Side-chain swaps in a minibinder against a bS18-alanine N-acetyltransferase

The starting design was an 81-residue minibinder, mostly helical with a short N-terminal strand, set against the ribosomal protein bS18-alanine N-acetyltransferase of Gammaproteobacteria. All structures and outcomes below were computed, and no binding was measured.

Target sequence: MRQTQLWRLLEGERLVGHGVVQIILDEAHLLNITVKPENQGRGLGLTLLEHLMSRAYAASARECFLEVRDSNTGAFKLYERYGFNEIGRRRDYYPAVGGREDAVVMACTLVD

Starting binder sequence: QEEFEEIVVKEKNLPKVLRKLLKLIARYMGMSPEELAEFFGEDIEDLEDDDDLIKFVFKLFNGFGDETKSEIFERFIDILQ

A model of the two together, with the target as the first chain:
């Protein structure tokens, strides 16, 4: 059975960032993670990612998968620091200026 | 003072809300939902499947900058509540 988790990271009433994870059996799929631009550079991306993965683990996920634009070097580095590894690519997965862009597919084993 | 808040969603209602969100995003971009799906390399008929729809809506998010993603997410939460 599918479980979709939606999380907000707030400062007071103000949205700082958000994340969406879909869990199917023992697999988590990180569908979206975002920190608002004015709040970037404060380590909040990792904070949010750690929270999402902790909650996915608590929901019985043991692996997590994601796709990220090939050009999104910042997100790629964030995922690598957390422990994700590139496992493949989806050619021409995203629209981009002047054509299309690959997605990098990444995976990580979740631990407690 | 940063705090996490979970937005609780009944899974059976999620596709309905996401179809509404898809229409709003398409309108914002000046497209029909079919045109938007085709722009992202999807066939609109395949999006009748709920799991494919959910994946597609969040694939759309990756097409936007972080400020726009945040704005769309807030609209989505408003629709859920």
């Amino acid at each position: 059975m599918r479980q979709t988790q939606l999380w907000r990271l707030l400062e007071g009433e103000r949205l700082v960032g958000h994340g969406v994870v879909q869990i199917i059996l023992d697999e988590a799929h990180l569908l979206n993670i975002t920190v608002k631009p004015e709040n970037q550079g404060r380590g909040l991306g990792l904070t949010l990612l750690e929270h999402l993965m902790s909650r996915a683990y608590a929901a019985s996920a043991r692996e997590c998968f994601l796709e990220v634009r090939d050009s999104n070097t910042g997100a790629f580095k964030l995922y690598e620091r957390y422990g994700f590894n590139e496992i493949g690519r989806r050619r021409d997965y995203y629209p981009a200026v002047g054509g299309r862009e690959d997605a990098v597919v990444m995976a990580c084993t979740l631990v407690d | 003072q940063e705090e996490f808040e979970e937005i609780v969603v009944k899974e059976k209602n999620l596709p309905k809300v996401l179809r509404k969100l898809l229409k709003l995003i398409a309108r914002y971009m000046g497209m029909s939902p079919e045109e938007l799906a085709e722009f992202f390399g999807e066939d609109i008929e395949d999006l009748e499947d709920d799991d494919d729809l959910i994946k597609f809506v969040f694939k759309l998010f990756n097409g936007f900058g972080d400020e726009t993603k945040s704005e769309i997410f807030e609209r989505f939460i408003d629709i859920l509540q």

The binder's N-terminal segment paired, backbone to backbone, with target L6, R8 and L10, while its F4 lay against target W7, L9, T47, L48 and H51. Binder E11 engaged target R2, Q3 and T4. The fourth and fifth helices covered the target's sheet around H18, V20, L31 and T34, and the second helix reached target P95 and R100. Each round altered the incumbent, the best design so far and initially the starting one. Swap positions always refer to the binder.

In round 1, F to S at position 4 loosened the binder's predicted hold on the target. Serine still reached target W7 and H51 but lost L9, T47 and L48. A small polar side chain presumably left this largely hydrophobic patch poorly covered, and the swap was dropped.

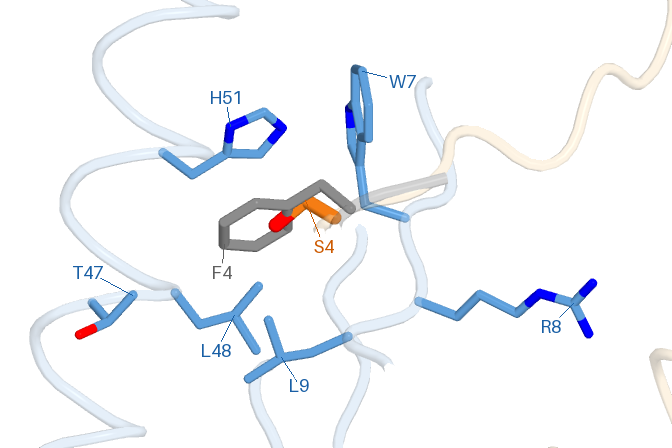
F to S at position 4 beside target W7, L9, T47, L48 and H51, with the old side chain gray, the new one orange and target residues blue. Each close-up shows one of several predicted models, with close polar atoms joined by dashes; the text follows the consensus of the predictions, so the two can differ.

Round 2 combined E to V at position 11, K to L at position 69 and L to Y at position 80, and predicted affinity sank far below the incumbent's. Valine could not reproduce the glutamate's salt bridge to target R2 or its hydrogen bonds to T4. Position 69 lost target T34, and tyrosine found no stable partner. Binder F61 and D66 also lost packing, so the damage could not be assigned to one swap.

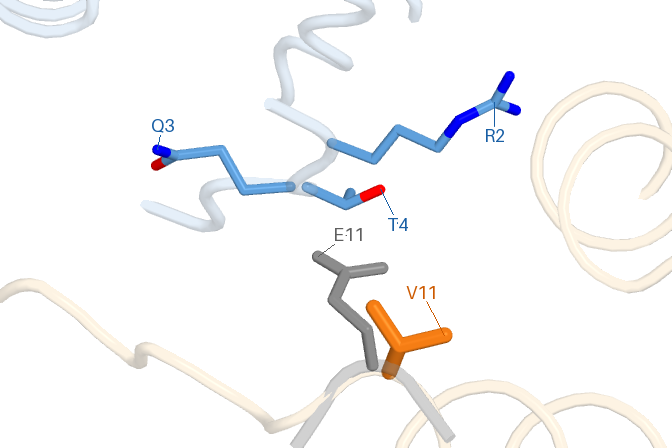
E to V at position 11, with target R2, Q3 and T4.

Round 3 brought E to G at position 11, I to E at position 54 and N to Y at position 62, which on this prediction would weaken binding. Glycine gave up the contacts with target R2, Q3 and T4. The new glutamate bonded to R2 and T4 instead, and tyrosine settled against target L31, N32 and Y94. These gains evidently fell short, perhaps because glycine also destabilizes helices.

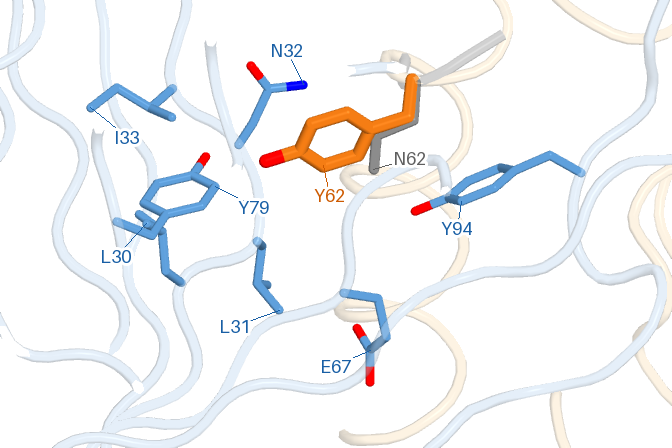
N to Y at position 62, with target residues including L31, N32 and Y94.

With E to M at position 3, I to M at position 7 and L to F at position 14 in round 4, modelled binding worsened. Both methionines preserved the backbone pairing, and positions 7 and 14 each added packing against target L6. The contacts did not explain the decline.

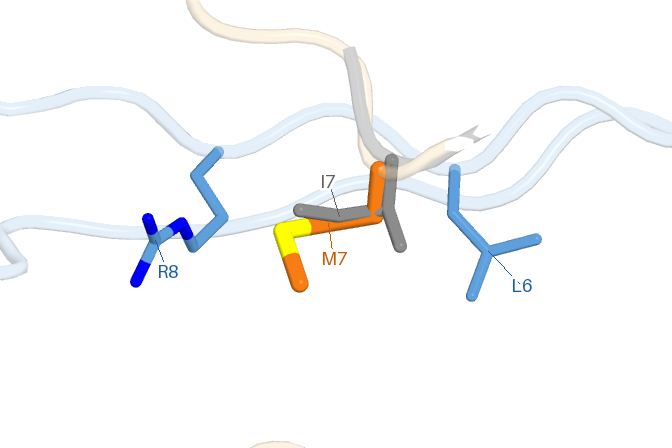
I to M at position 7, with target L6 and R8.

In round 5, F to L at position 4 left the predicted hold about as it was. Leucine touched only target L9 and H51, yet it avoided the penalty seen with serine, suggesting that hydrophobic character mattered more here than an aromatic ring. The incumbent kept its phenylalanine.

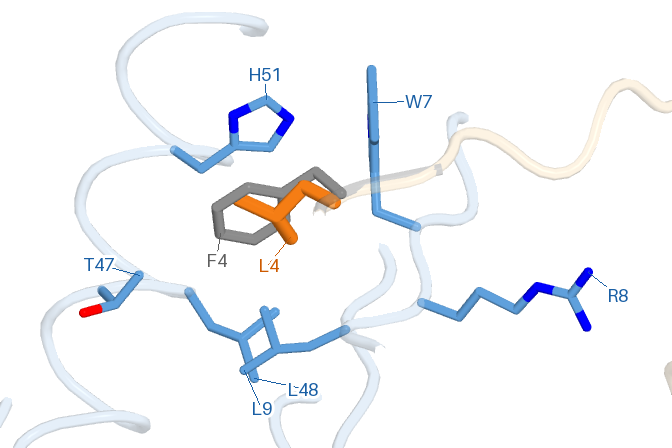
F to L at position 4, with target W7, R8, L9, T47, L48 and H51.

Round 6 introduced E to A at position 5, F to R at position 73 and I to V at position 77, and computed affinity fell far below the incumbent's. Alanine kept the backbone bond to target R8 but lost the salt bridge to it and the packing on L10. Arginine at position 73 left target R8 for T34 while staying on H18, and valine reached target L15. Removing an acid and adding a base near target R8 may have been costly, although neither swap was tested alone.

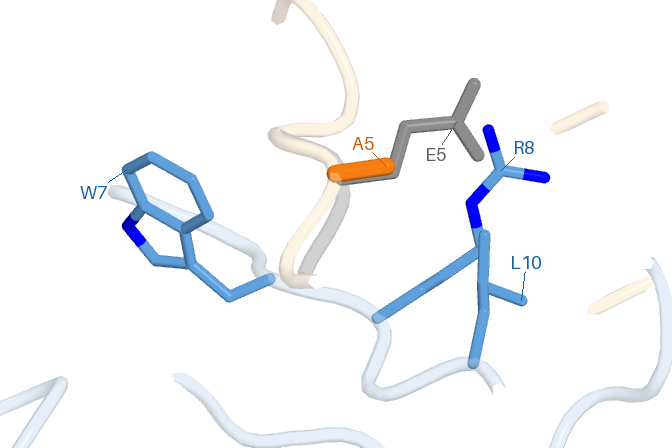
E to A at position 5, with target W7, R8 and L10.

For round 7, Q to V at position 1, E to H at position 6 and G to A at position 63 were predicted to make little difference to binding. Position 1 stayed at the fringe, histidine lay on target W7 as glutamate had, and the backbone at position 63 gained a hydrogen bond to target R69. None was retained.

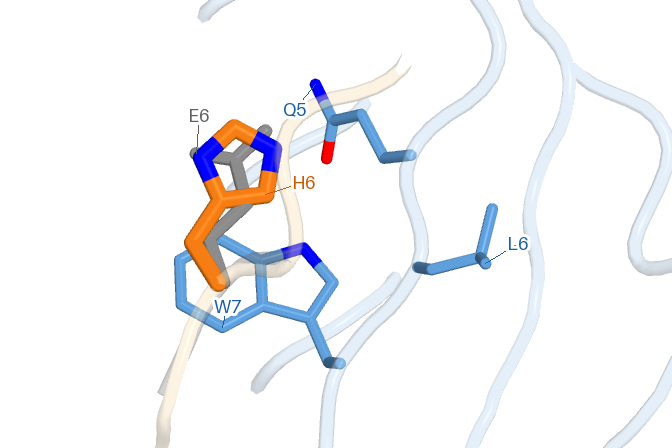
E to H at position 6, with target Q5, L6 and W7.

With E to P at position 3, D to N at position 66 and E to K at position 67 in round 8, modelled binding held. Proline kept the backbone bond to target L10 and added packing on L9. Asparagine traded a hydrogen bond to target Q40 for one to the V35 backbone, and lysine removed a like-charge pairing with target E38. These plausible refinements brought no clear net gain and were set aside.

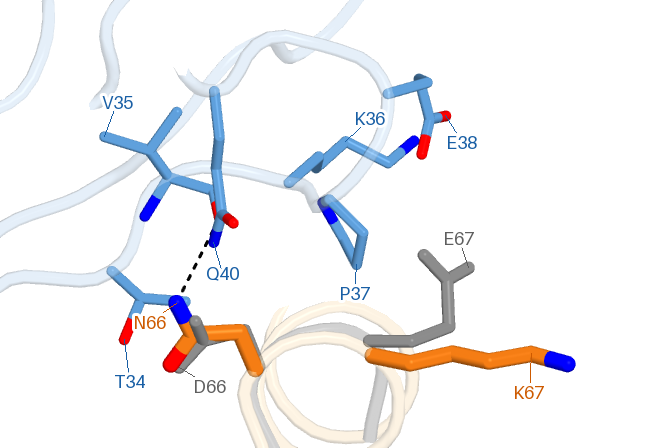
D to N at position 66 and E to K at position 67, with target T34, V35, P37, E38 and Q40.

In round 9, F to I at position 4 tightened the predicted hold, and this variant became the incumbent. Isoleucine lay against target W7, L9, L48 and H51, missing only T47 from the phenylalanine's partners. It was hydrophobic, unlike serine, and covered more of the patch than leucine. Its advantage over phenylalanine may have come from its beta-branched shape, which suits a strand.

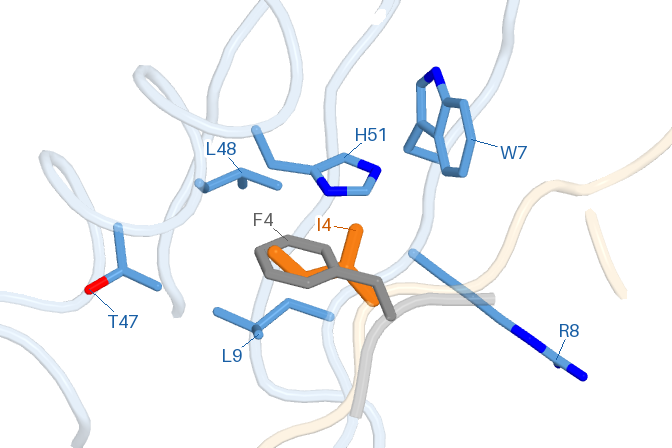
F to I at position 4, with target W7, R8, L9, T47, L48 and H51.

Round 10 combined Q to S at position 1, K to R at position 59 and S to V at position 70, and predicted affinity rose above the incumbent's. Arginine made a hydrogen bond to the target Y93 backbone, which lysine had made in the starting model but not in the incumbent. Valine added nonpolar packing on target L15 while keeping K36, and position 1 remained peripheral. Either new contact could have helped, and all three swaps were carried forward.

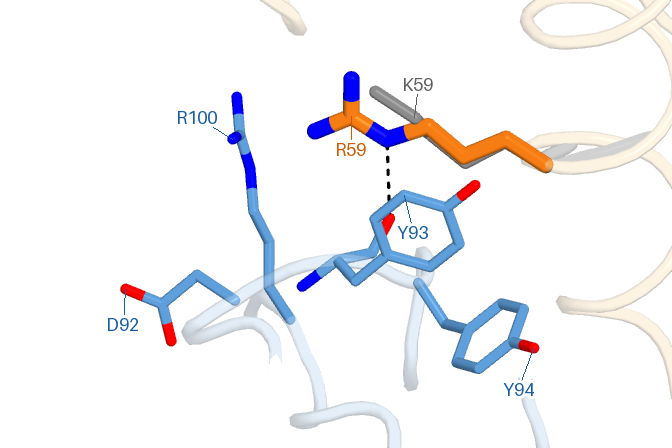
K to R at position 59, with target D92, Y93, Y94 and R100.

Round 11 tested E to Q at position 6, which on this prediction would leave binding no different. Glutamine rested on target W7 as glutamate had, so the charge seemed dispensable. Binder E11 lost its salt bridge to target R2 without evident cost. The incumbent stood.

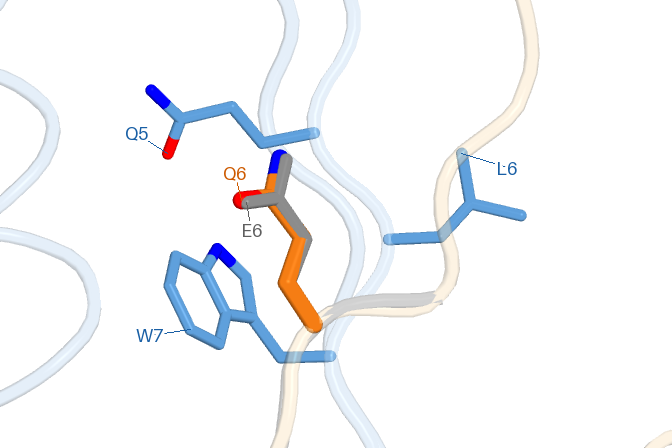
E to Q at position 6, with target Q5, L6 and W7.

With E to D at position 11, R to I at position 59 and E to R at position 67 in round 12, computed binding held steady. The shorter aspartate only grazed target R2 and lost Q3 and T4. Isoleucine exchanged the hydrogen bond for packing on target Y93 and Y94, and arginine formed a salt bridge with target E38. Binder F39 and F40 lost contacts around target P95 and R100. Gains may have offset losses, and the set was not adopted.

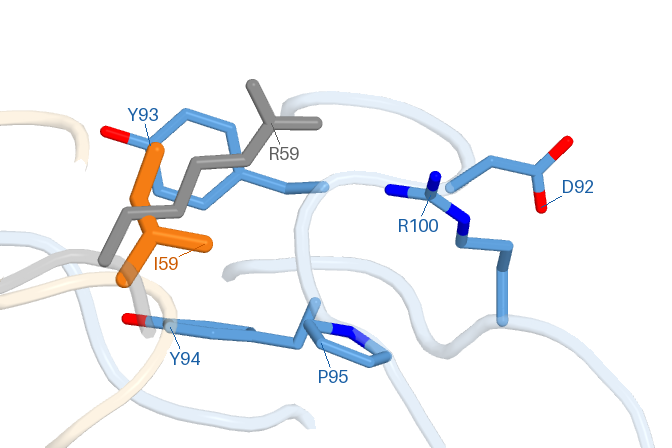
R to I at position 59, with target D92, Y93, Y94, P95 and R100.

In round 13, L to M at position 14, E to V at position 42 and D to L at position 50 tightened the modelled hold, and all three entered the incumbent. Methionine lay on target T4 as leucine had, position 42 stayed clear of the target, and position 50 gave up a salt bridge to target R2, as did binder E11. The contacts offered no explanation for the gain.

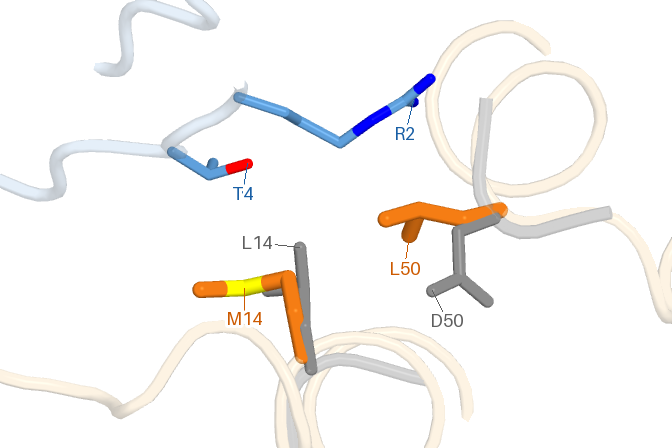
L to M at position 14 and D to L at position 50, with target R2 and T4.

Round 14 joined E to Q at position 6, F to N at position 40 and G to A at position 63, and predicted affinity stayed about level. Glutamine kept target W7. Asparagine replaced packing on target P95 and R100 with a hydrogen bond to R100, while alanine took up contact with P95, possibly compensating. The incumbent was unchanged.

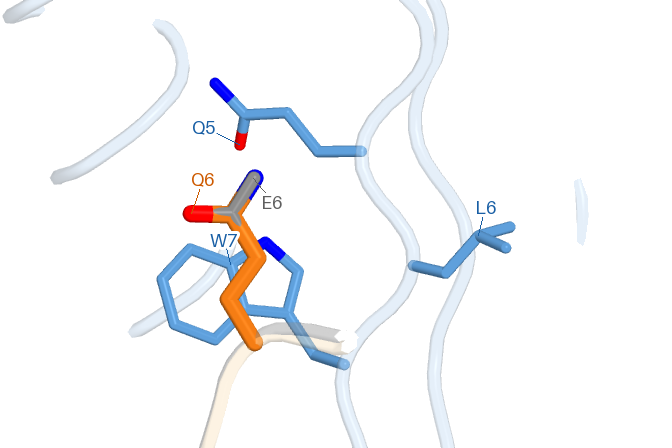
E to Q at position 6, shown against target Q5, L6 and W7.

In round 15, E to V at position 3, G to A at position 63 and K to Q at position 69 were expected to leave binding much the same. Valine maintained the backbone bond to target L10, alanine again met target P95, and glutamine added hydrogen bonds to target N32 and T34. The extra contacts gave no clear advantage, and the swaps were not kept.

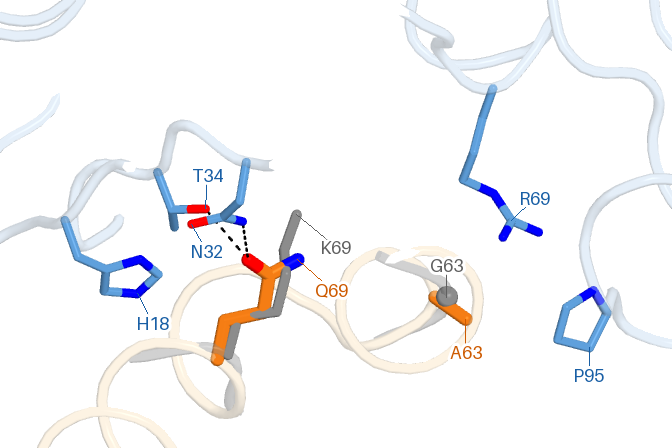
K to Q at position 69 and G to A at position 63, with target H18, N32, T34, R69 and P95.

With E to Q at position 6 alone in round 16, now on the newer incumbent, modelled binding held. Packing on target W7 persisted, again suggesting indifference to charge at this position. Glutamate stayed.

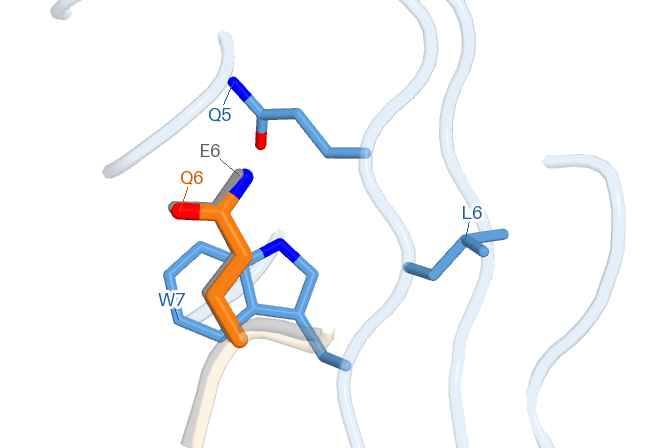
E to Q at position 6, beside target Q5, L6 and W7.

In round 17, E to D at position 3, E to P at position 6 and F to M at position 61 loosened the predicted hold. Aspartate kept the backbone bond to target L10 and proline still met W7, but methionine largely withdrew from target H18 and N32. The missing ring may have been responsible, as may the poor fit of aspartate and proline to a strand.

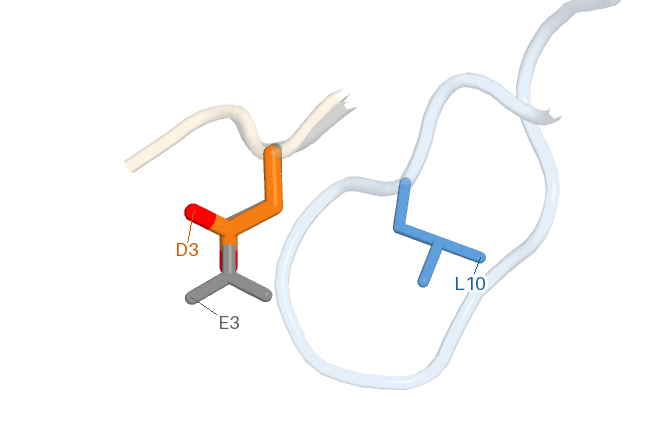
E to D at position 3, with target L10.

The best design overall was therefore that of round 13, which carried the swaps from rounds 9, 10 and 13. Its interface was modelled with confidence, and its predicted binding was far better than that of the starting design.

Final binder sequence: SEEIEEIVVKEKNMPKVLRKLLKLIARYMGMSPEELAEFFGVDIEDLEDLDDLIKFVFRLFNGFGDETKVEIFERFIDILQ

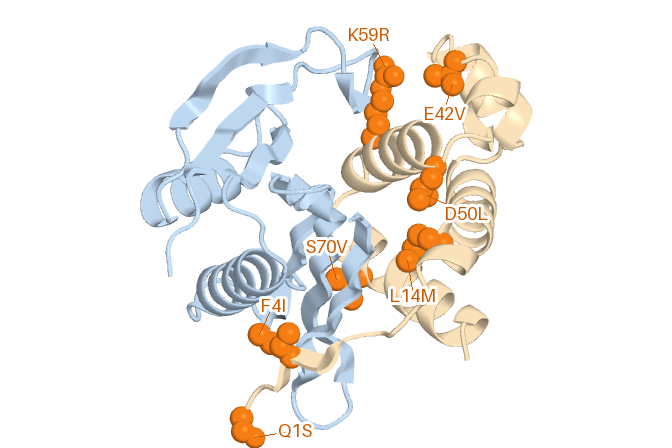
The whole final complex, with the target pale blue, the binder pale orange and side chains that differ from the start as orange spheres.

The predictions favored a binder that paired its backbone with target L6, R8 and L10 and placed a hydrophobic side chain at position 4 against target W7, L9, L48 and H51. Isoleucine was the best tried there, and this was the only gain traced to a single swap. With less certainty, since the swaps came in groups, they favored glutamate at position 5 beside target R8, aromatic rings at positions 61 and 73 around target H18, arginine at position 59 by target Y93, and valine at position 70 on target L15. An acid at position 11, facing target R2 and T4, also seemed preferable, although its salt bridge was dispensable. Binder I54 and F58 supplied further nonpolar cover around target L31, and positions 1, 3, 6 and 63 tolerated several changes.

The predictions argued against serine at position 4 and, more tentatively, against valine or glycine at position 11, alanine at position 5, proline at position 6 and loss of the rings at positions 61 and 73. Extra contacts alone did not reliably improve predicted binding.